The starting design is an antibody Fv set against a NUDIX hydrolase from Tolumonas. Its heavy chain lies across the target's strands, while its light-chain CDR3 leans on a neighboring helix. All structures and binding effects here are computed estimates, untested by experiment.

Target: MSMHFKPRRATCIVECEHGILLTETSHDLLLLPGGQANRGESRLEAAIRELKEETNLQAHAAIFLFDHESRSNRHKVFYLIASGTPIPMDDAKALYYYDTLPANKAAKLSPATREIIEHFKAVKAEHQHHLDALKAICLKDKLPL

Starting design: VH: QVQLQESGPGLVKPSETLSLTCTVSGFTDDDSEFHWVRQAPGKGLEWLGVIHGDRFPRYNTPFTSRLTISVDTSKNQFSLKLSSVTAADTAVYYCARWDDFEREHWGQGTLVTVSS VL: EIVLTQSPDFQSVTPKEKVTITCRASQSIGDDLHWYQQKPDQSPKLLIKHNSELLSGIPSRFSGSGSGTDFTLTINSLEAEDAATYYCQQTYGLFDTFGQGTKLEIK

Computed backbone of the complex, before any changes:
């Protein structure tokens, strides 16, 4: 038995007014925005691209947070500072916010998504002032999400 | 095979700035994490900080006012500067490079002594 | 800050015996715990990543177990070359933390 390779995924944390942004797949699974890097693309570049493709949001900064290994993927998790109007696009059927999920949608969170968000919330305090300062600089003249 | 080599002065005077460079050879990419770790004589390992392809270094809390980590991709180098050093900063300094699948690449370490 | 506490600080062991070293985290860190061996005047050497993934070239007498807050490094049949200091490291937090080390000597 051999597990030779897990797909390398770029995974996005975007904090919005109503919570951390999620996408719903065609299979009704709730995920953080993201996807695999294209050939010659870093996961940081992929995070920015996938966020735009799935949600219409334009990233202004992407900050590496941590790696996360799930059964199916090796994630690099990035904090993205973005602006625009969130719209479900491409492979995203709908958008949700983690902190205001209806009970029936909370049951649809992938295990990896739940673990990554819990991980982020457990460690974000160590970096909160830095993240807040970057958001203020990057979003100076832009509407909040 | 990734290889790392620390370089810089072995002796630094108190109140001056300790400056080290880590030269990386072999395959690297923008997903790599570049770390500095030190070890005072007879003591344990102390993590100093990291820089990733996002260029936003992250520093261990006691060092936030004195430490600078930077990268020069054109030379495959990353560096450490620690200002206002004292004898407590005497240590072996290691650079390390980690990525998605590999966390085992360390330099040989270089001793820096802070003394008058 | 995530604190890692190793136990014991020091252990003197007869060859061929089983050795266990524990590492306790101040909060849950999933399986983001790694084990290093360091011999005098050498850089640290990674033995086990992500709690239980043994690195290529590391003898099978080494193993890692546990999860969450409690982790164990086991050396199933101690060899003389295993005399070293052992460190756990966590990478769950936004900055890394090392345990204080466990020095292992041969009787």
């Amino acid at each position: 038995m051999s597990m030779h390779f897990k797909p390398r995924r770029a995974t996005c944390i975007v904090e919005c007014e109503h919570g951390i942004l999620l996408t719903e797949t065609s299979h009704d699974l709730l995920l953080l925005p993201g996807g695999q890097a294209n050939r010659g693309e870093s996961r940081l570049e992929a995070a920015i691209r996938e966020l735009k493709e799935e949600t219409n949001l334009q990233a202004h900064a992407a900050i590496f947070l941590f790696d996360h290994e799930s059964r199916s993927n090796r994630h690099k998790v990035f904090y993205l500072i973005a602006s625009g109007t969130p719209i479900p696009m491409d492979d995203a059927k709908a958008l949700y916010y983690y902190d205001t999920l209806p009970a029936n949608k909370a049951a649809k969170l992938s295990p990896a998504t739940r673990e990554i968000i819990e991980h982020f919330k457990a460690v974000k305090a160590e970096h909160q002032h830095h993240l807040d300062a970057l958001k203020a600089i990057c979003l100076k003249d832009k509407l909040p999400l | 095979q990734v290889q790392l080599q620390e370089s810089g002065p072995g002796l630094v005077k108190p109140s001056e700035t300790l400056s080290l460079t880590c030269t990386v050879s072999g395959f690297t990419d923008d997903d790599s994490e570049f770390h500095w770790v030190r070890q005072a004589p007879g003591k344990g390992l102390e993590w100093l900080g990291v820089i990733h392809g996002d260029r936003f270094p992250r520093y261990n809390t006691p060092f936030t006012s004195r430490l600078t980590i930077s990268v020069d991709t054109s030379k495959n180098q990353f560096s450490l500067k620690l200002s206002s050093v004292t004898a407590a900063d005497t240590a072996v300094y290691y650079c390390a490079r980690w990525d998605d699948f590999e966390r085992e690449h360390w330099g040989q370490g270089t001793l820096v002594t802070v003394s008058s | 800050e995530i604190v890692l506490t190793q136990s014991p600080d020091f252990q003197s062991v007869t060859p061929k015996e089983k050795v266990t070293i524990t590492c306790r985290a101040s909060q849950s860190i999933g399986d983001d715990l790694h084990w290093y061996q360091q011999k005098p005047d050498q850089s640290p050497k990674l033995l086990i990543k992500h709690n239980s993934e043994l690195l290529s070239g590391i003898p099978s007498r080494f193993s890692g177990s546990g999860s969450g807050t409690d982790f164990t490094l086991t050396i199933n049949s101690l060899e003389a070359e295993d005399a070293a200091t052992y460190y756990c490291q966590q990478t769950y937090g936004l900055f890394d933390t090392f345990g204080q080390g466990t020095k292992l000597e041969i009787k």

Numbering is sequential along each chain, with no antibody scheme applied. Acidic heavy-chain residues face the target's Arg8, Arg43 and Lys76, and heavy-chain CDR2 covers the strand around target Phe64. The light chain meets the target from His119 to His127. Each candidate is compared with the baseline, the best design so far.

The first candidate is heavy-chain F56A, and predicted binding worsens sharply. This CDR2 phenylalanine rests against target Ile63 and Leu134, a hydrophobic patch that alanine is probably too small to cover. The variant has no reliable pose, so its new contacts are unknown.

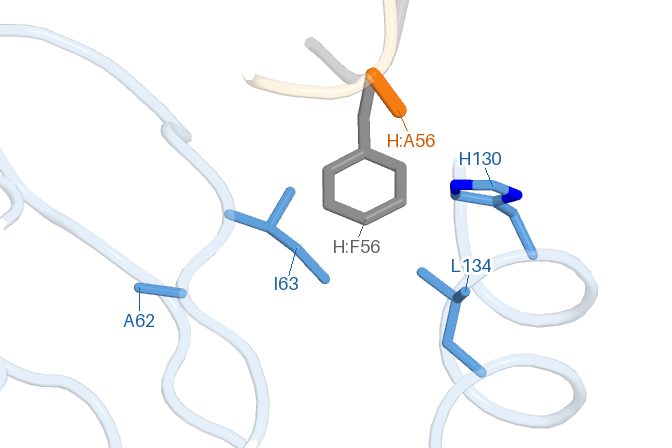
Heavy-chain F56A overlaid near target Ile63 and Leu134, with the old side chain gray, the new one orange and target residues blue. Here and below, any dashes link polar atoms that lie close in one sampled model; the text counts only contacts that most of the models share.

Heavy-chain F101P with light-chain Y92D/G93S is predicted to be strongly affinity-reducing. Heavy-chain Phe101, in CDR3, lies against target Arg8 and Arg74. Light-chain Tyr92 covers the target helix at His119, Ala122 and Val123, while its neighbor Gly93 makes only glancing contact. Losing both rings plausibly costs packing, though the effects cannot be separated.

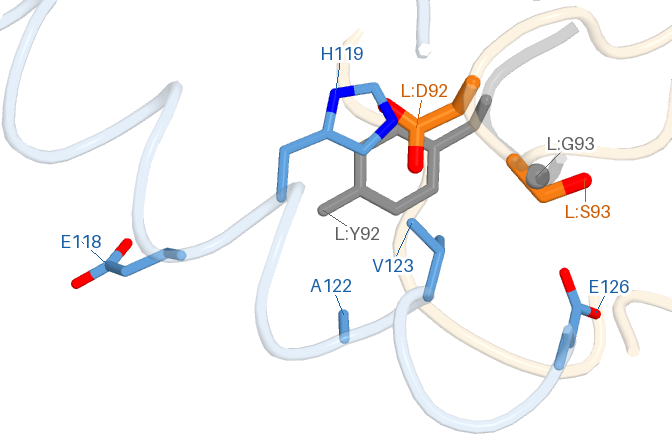
Light-chain Y92D/G93S overlaid near target His119, Ala122, Val123 and Glu126.

In silico, the affinity of heavy-chain D100E/F101E with light-chain L94D declines steeply. Heavy-chain Asp100 forms salt bridges with target Arg43 and Lys76, and light-chain Leu94 nestles against target Leu65, Val123 and His127. Lengthening the acid may upset its bridges, while the other mutations put charges where hydrophobic side chains had packed.

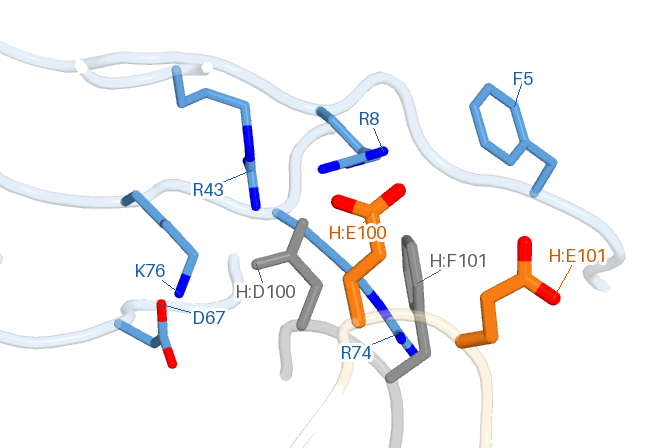
Heavy-chain D100E/F101E overlaid near target Arg8, Arg43, Arg74 and Lys76.

The complex bearing heavy-chain D31E/F101Y and light-chain G93E is predicted to be much looser than the baseline's. Heavy-chain Asp31, in CDR1, pairs with target Arg8 and Arg43 and hydrogen-bonds to the latter's backbone, an arrangement glutamate may overshoot. The added hydroxyl, or the new light-chain acid near target Glu126, could also be responsible.

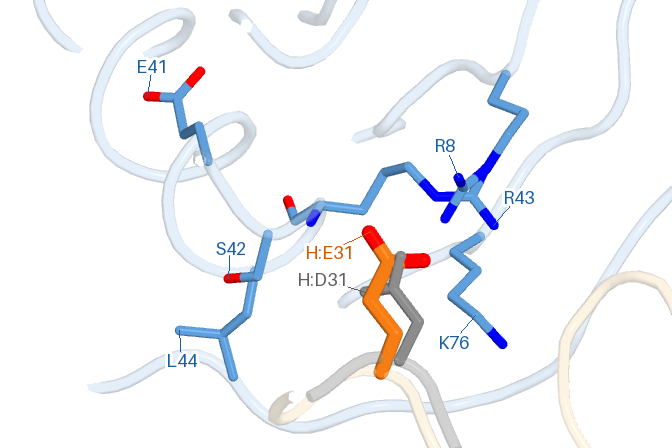
Heavy-chain D31E overlaid near target Arg8, Arg43 and Lys76.

For heavy-chain R58K with light-chain E53R/L94H, predicted affinity is severely compromised. Light-chain Glu53, in CDR2, sits near target Glu69, so reversing its charge looks helpful. Any benefit may be outweighed by disturbing the hydrogen bond from heavy-chain Arg58 to the target's Phe64 backbone, or by putting polar histidine at the leucine's packing site.

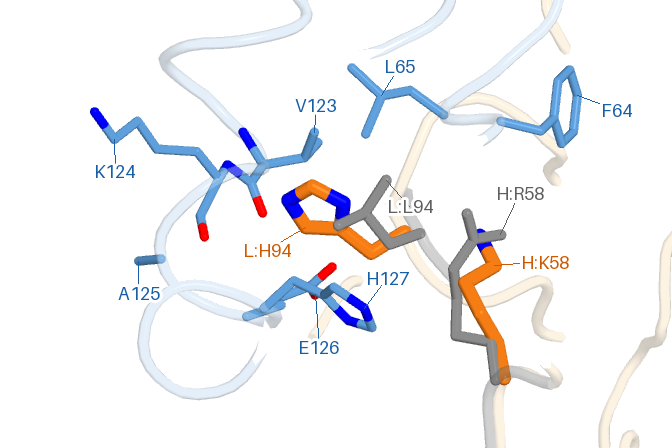
Light-chain L94H and heavy-chain R58K overlaid near target Phe64, Leu65, Val123 and His127.

Set against the baseline, heavy-chain R55G shows superior predicted binding. The CDR2 arginine has no lasting target contact, and glycine only grazes target Leu44 and Ala62, but its neighbors gain. Heavy-chain His52 now meets target Leu44, heavy-chain Arg58 reaches target Ile63, and heavy-chain Phe56 forms a backbone-to-backbone hydrogen bond with target Ala62. Glycine's flexibility may let the loop settle closer, although heavy-chain Asp31 loses its backbone hydrogen bond to target Lys76. R55G is carried forward.

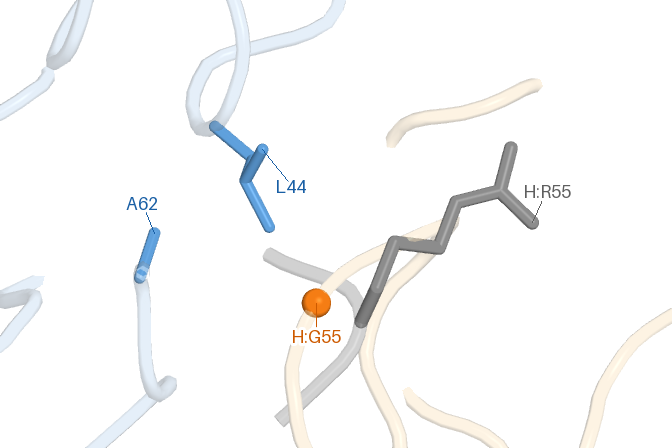
Heavy-chain R55G near target Leu44 and Ala62, with the earlier binder overlaid.

Next comes heavy-chain R58Y, and modeled binding worsens greatly. In the baseline, this CDR2 arginine lies along target Ile63 and Leu65 and hydrogen-bonds to the target backbone at Phe64 and Leu65. A rigid ring with one hydroxyl probably cannot replace arginine's flexible reach and several hydrogen-bond donors.

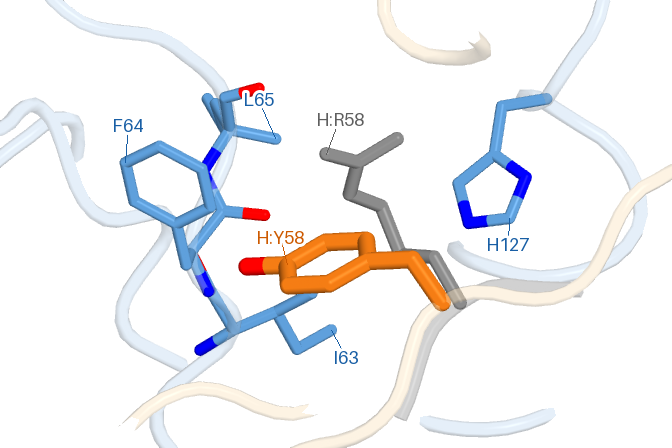
Heavy-chain R58Y overlaid near target Ile63, Phe64 and Leu65.

Heavy-chain D31T/F101W with light-chain Y92D is computed to be strongly affinity-reducing. Threonine cannot keep the salt bridge to target Arg43, tryptophan adds bulk beside target Arg8 and Arg74, and aspartate removes the ring covering target His119 and Val123. Any of these could contribute.

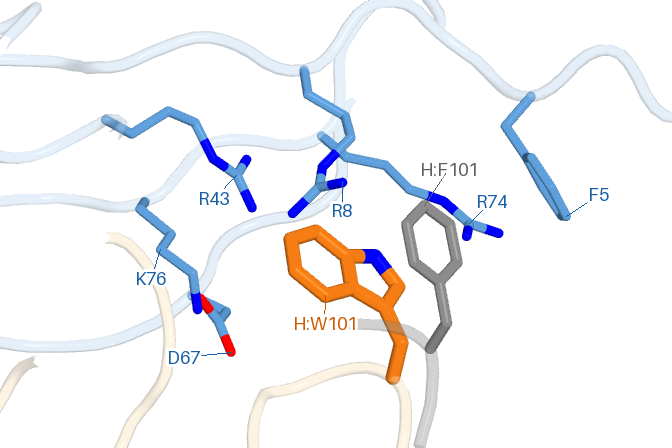
Heavy-chain F101W overlaid near target Arg8, Asp67 and Arg74.

With heavy-chain H52G/F101W and light-chain F95R, computed affinity falls far below the baseline. Heavy-chain His52 fits among target Leu44, Phe64, Lys76 and Phe78, where glycine would likely leave a hollow. Light-chain Phe95 also gives up its ring against target Glu126 and His127, so the tryptophan's own effect remains unknown.

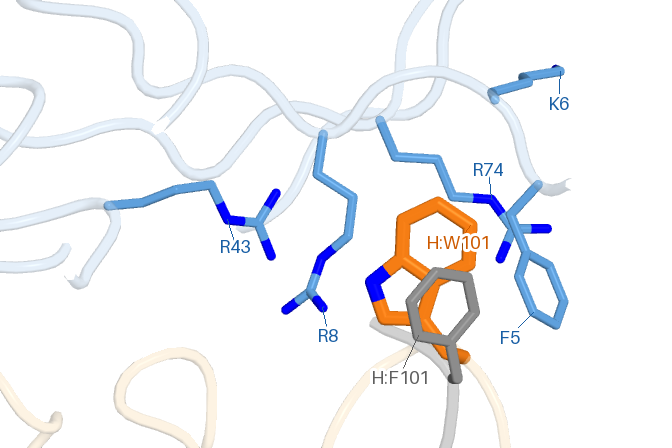
Heavy-chain F101W overlaid near target Phe5, Arg8 and Arg74.

The complex with heavy-chain D31P is expected to be far looser. Proline offers neither the aspartate's salt bridge to target Arg43 nor its hydrogen bond to that residue's backbone, and it may distort CDR1. The earlier glutamate and threonine candidates also fit a preference for a short acid, though both carry other mutations.

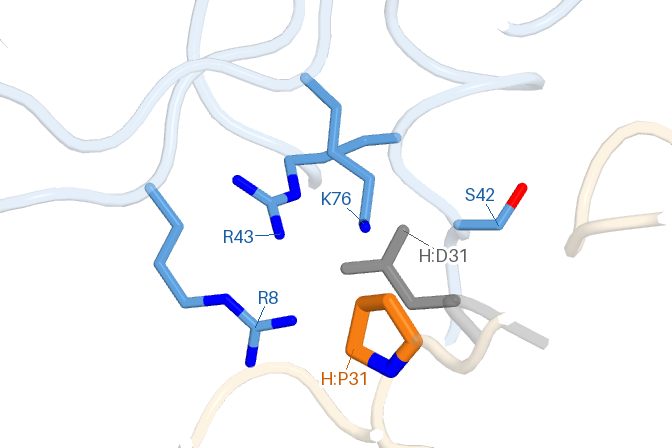
Heavy-chain D31P overlaid near target Arg8, Ser42 and Arg43.

Heavy-chain E33I leaves predicted affinity badly compromised. This CDR1 glutamate touches target Phe64 and forms a salt bridge with target Lys76, but sits near the like charge of target Asp67. Isoleucine would remove both attraction and repulsion, and the result suggests the attraction matters more.

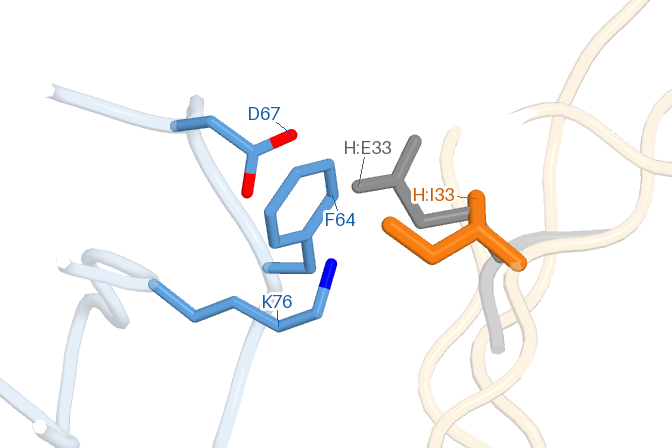
Heavy-chain E33I overlaid near target Phe64, Asp67 and Lys76.

Compared with the baseline, light-chain F95P is far inferior in modeled binding. The phenylalanine leans on the target loop at Glu126 and His127. Proline removes that aromatic surface and constrains the backbone, possibly bending light-chain CDR3 away from its other contacts.

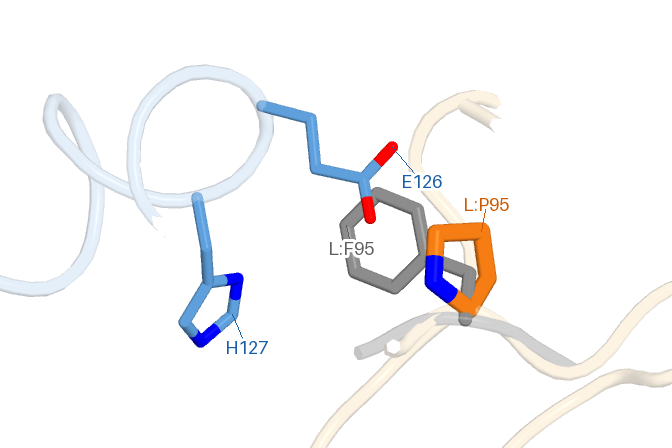
Light-chain F95P overlaid near target Glu126 and His127.

The next candidate is heavy-chain E33V, and predicted binding worsens drastically. Like isoleucine, valine is branched, nonpolar and unable to pair with target Lys76. Hydrophobic character beside target Phe64 seems a poor substitute for that salt bridge.

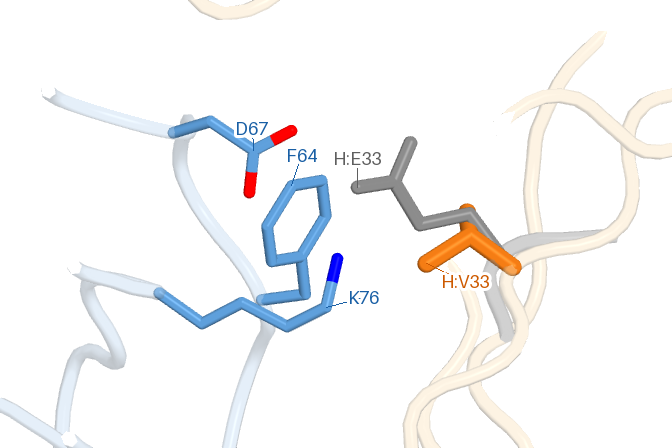
Heavy-chain E33V overlaid near target Phe64, Asp67 and Lys76.

Heavy-chain D99E with light-chain D32N/F95V is predicted to be affinity-enhancing. In heavy-chain CDR3, Asp99 only brushes target Lys76, whereas the longer glutamate forms a salt bridge with target Arg8, which heavy-chain Phe101 stops packing against. In light-chain CDR1, Asp32 skims target His119, and asparagine makes no consistent contact. Light-chain Val95 keeps the packing against target His127 but not Glu126, so an aromatic ring appears dispensable there. The new salt bridge is a plausible source of the gain, but no variant isolates it. All three mutations join the baseline.

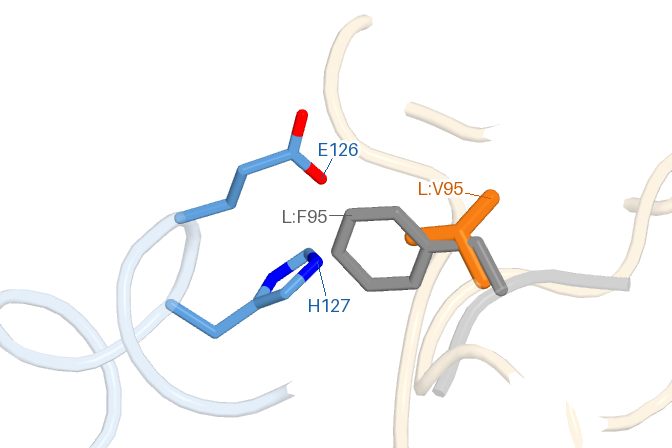
Light-chain F95V beside target Glu126 and His127.

In silico, the affinity of heavy-chain D54E is about on par with the baseline. This CDR2 aspartate contacts target Ile63 and Phe64 in the starting design, but now only grazes target Leu44. Glutamate finds no steady partner, so little seems to be gained or lost. The aspartate stays.

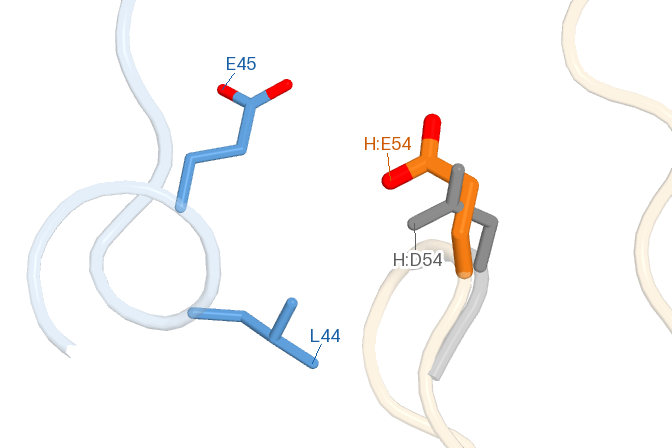
Heavy-chain D54E near target Leu44 and Glu45.

The complex carrying heavy-chain D100I is predicted to be much looser. Isoleucine cannot make this CDR3 aspartate's salt bridges to target Arg43 and Lys76. As at heavy-chain position 33, relieving the repulsion from target Asp67 apparently does not repay the loss.

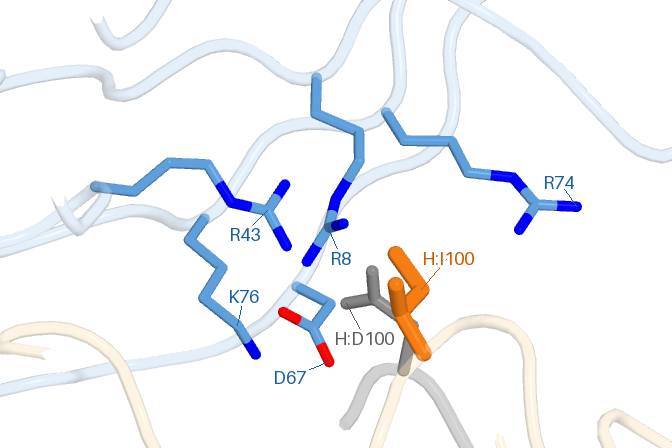
Heavy-chain D100I overlaid near target Arg43, Asp67 and Lys76.

For heavy-chain F56D/E102Y with light-chain L55V, computed affinity is heavily compromised. Heavy-chain Phe56 now rests on target Ala61 and Leu134, a poor setting for a charge, and heavy-chain Glu102 makes a salt bridge to target Arg74 that tyrosine cannot. Light-chain Leu55 has no persistent target contact, which makes the heavy-chain mutations the likelier causes.

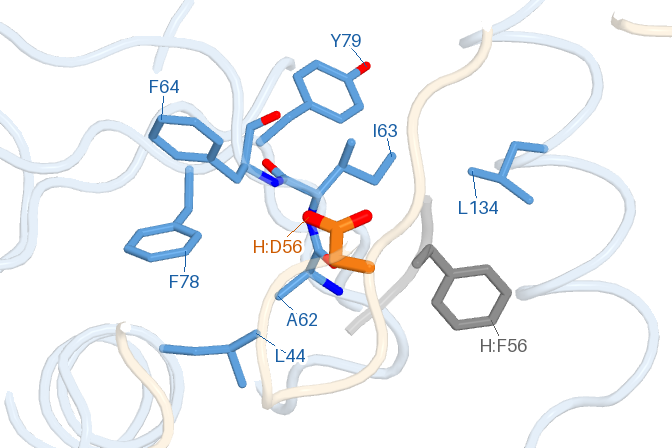
Heavy-chain F56D overlaid near target Ala62, Ile63 and Leu134.

The top-ranked design combines heavy-chain R55G/D99E with light-chain D32N/F95V. It has a confidently modeled interface and is predicted to bind far better than the start.

Final design: VH: QVQLQESGPGLVKPSETLSLTCTVSGFTDDDSEFHWVRQAPGKGLEWLGVIHGDGFPRYNTPFTSRLTISVDTSKNQFSLKLSSVTAADTAVYYCARWEDFEREHWGQGTLVTVSS VL: EIVLTQSPDFQSVTPKEKVTITCRASQSIGDNLHWYQQKPDQSPKLLIKHNSELLSGIPSRFSGSGSGTDFTLTINSLEAEDAATYYCQQTYGLVDTFGQGTKLEIK

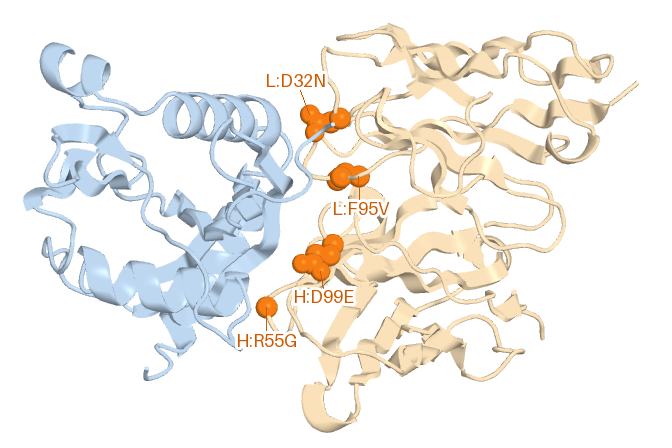
The final complex, with the target pale blue, the binder pale orange and side chains that differ from the start as orange spheres.

Against this target, the predictions favor acids facing the basic patch of Arg8, Arg43, Arg74 and Lys76. Heavy-chain Asp31, Glu33 and Asp100 have the clearest support, with heavy-chain Glu99 and Glu102 adding salt bridges. In heavy-chain CDR2, they favor histidine packing at 52, a flexible glycine at 55, a large hydrophobic ring at 56 and an arginine at 58 to hydrogen-bond with the target's backbone. In light-chain CDR3, they favor aromatic Tyr92 and nonpolar Leu94 and Val95, though that evidence comes from combined mutations.

The changes they disfavor are trading the salt-bridging acids for nonpolar side chains, shrinking heavy-chain Phe56, swapping heavy-chain Arg58 for tyrosine, and placing proline at heavy-chain 31 or light-chain 95. Charges at the hydrophobic packing sites also look best avoided.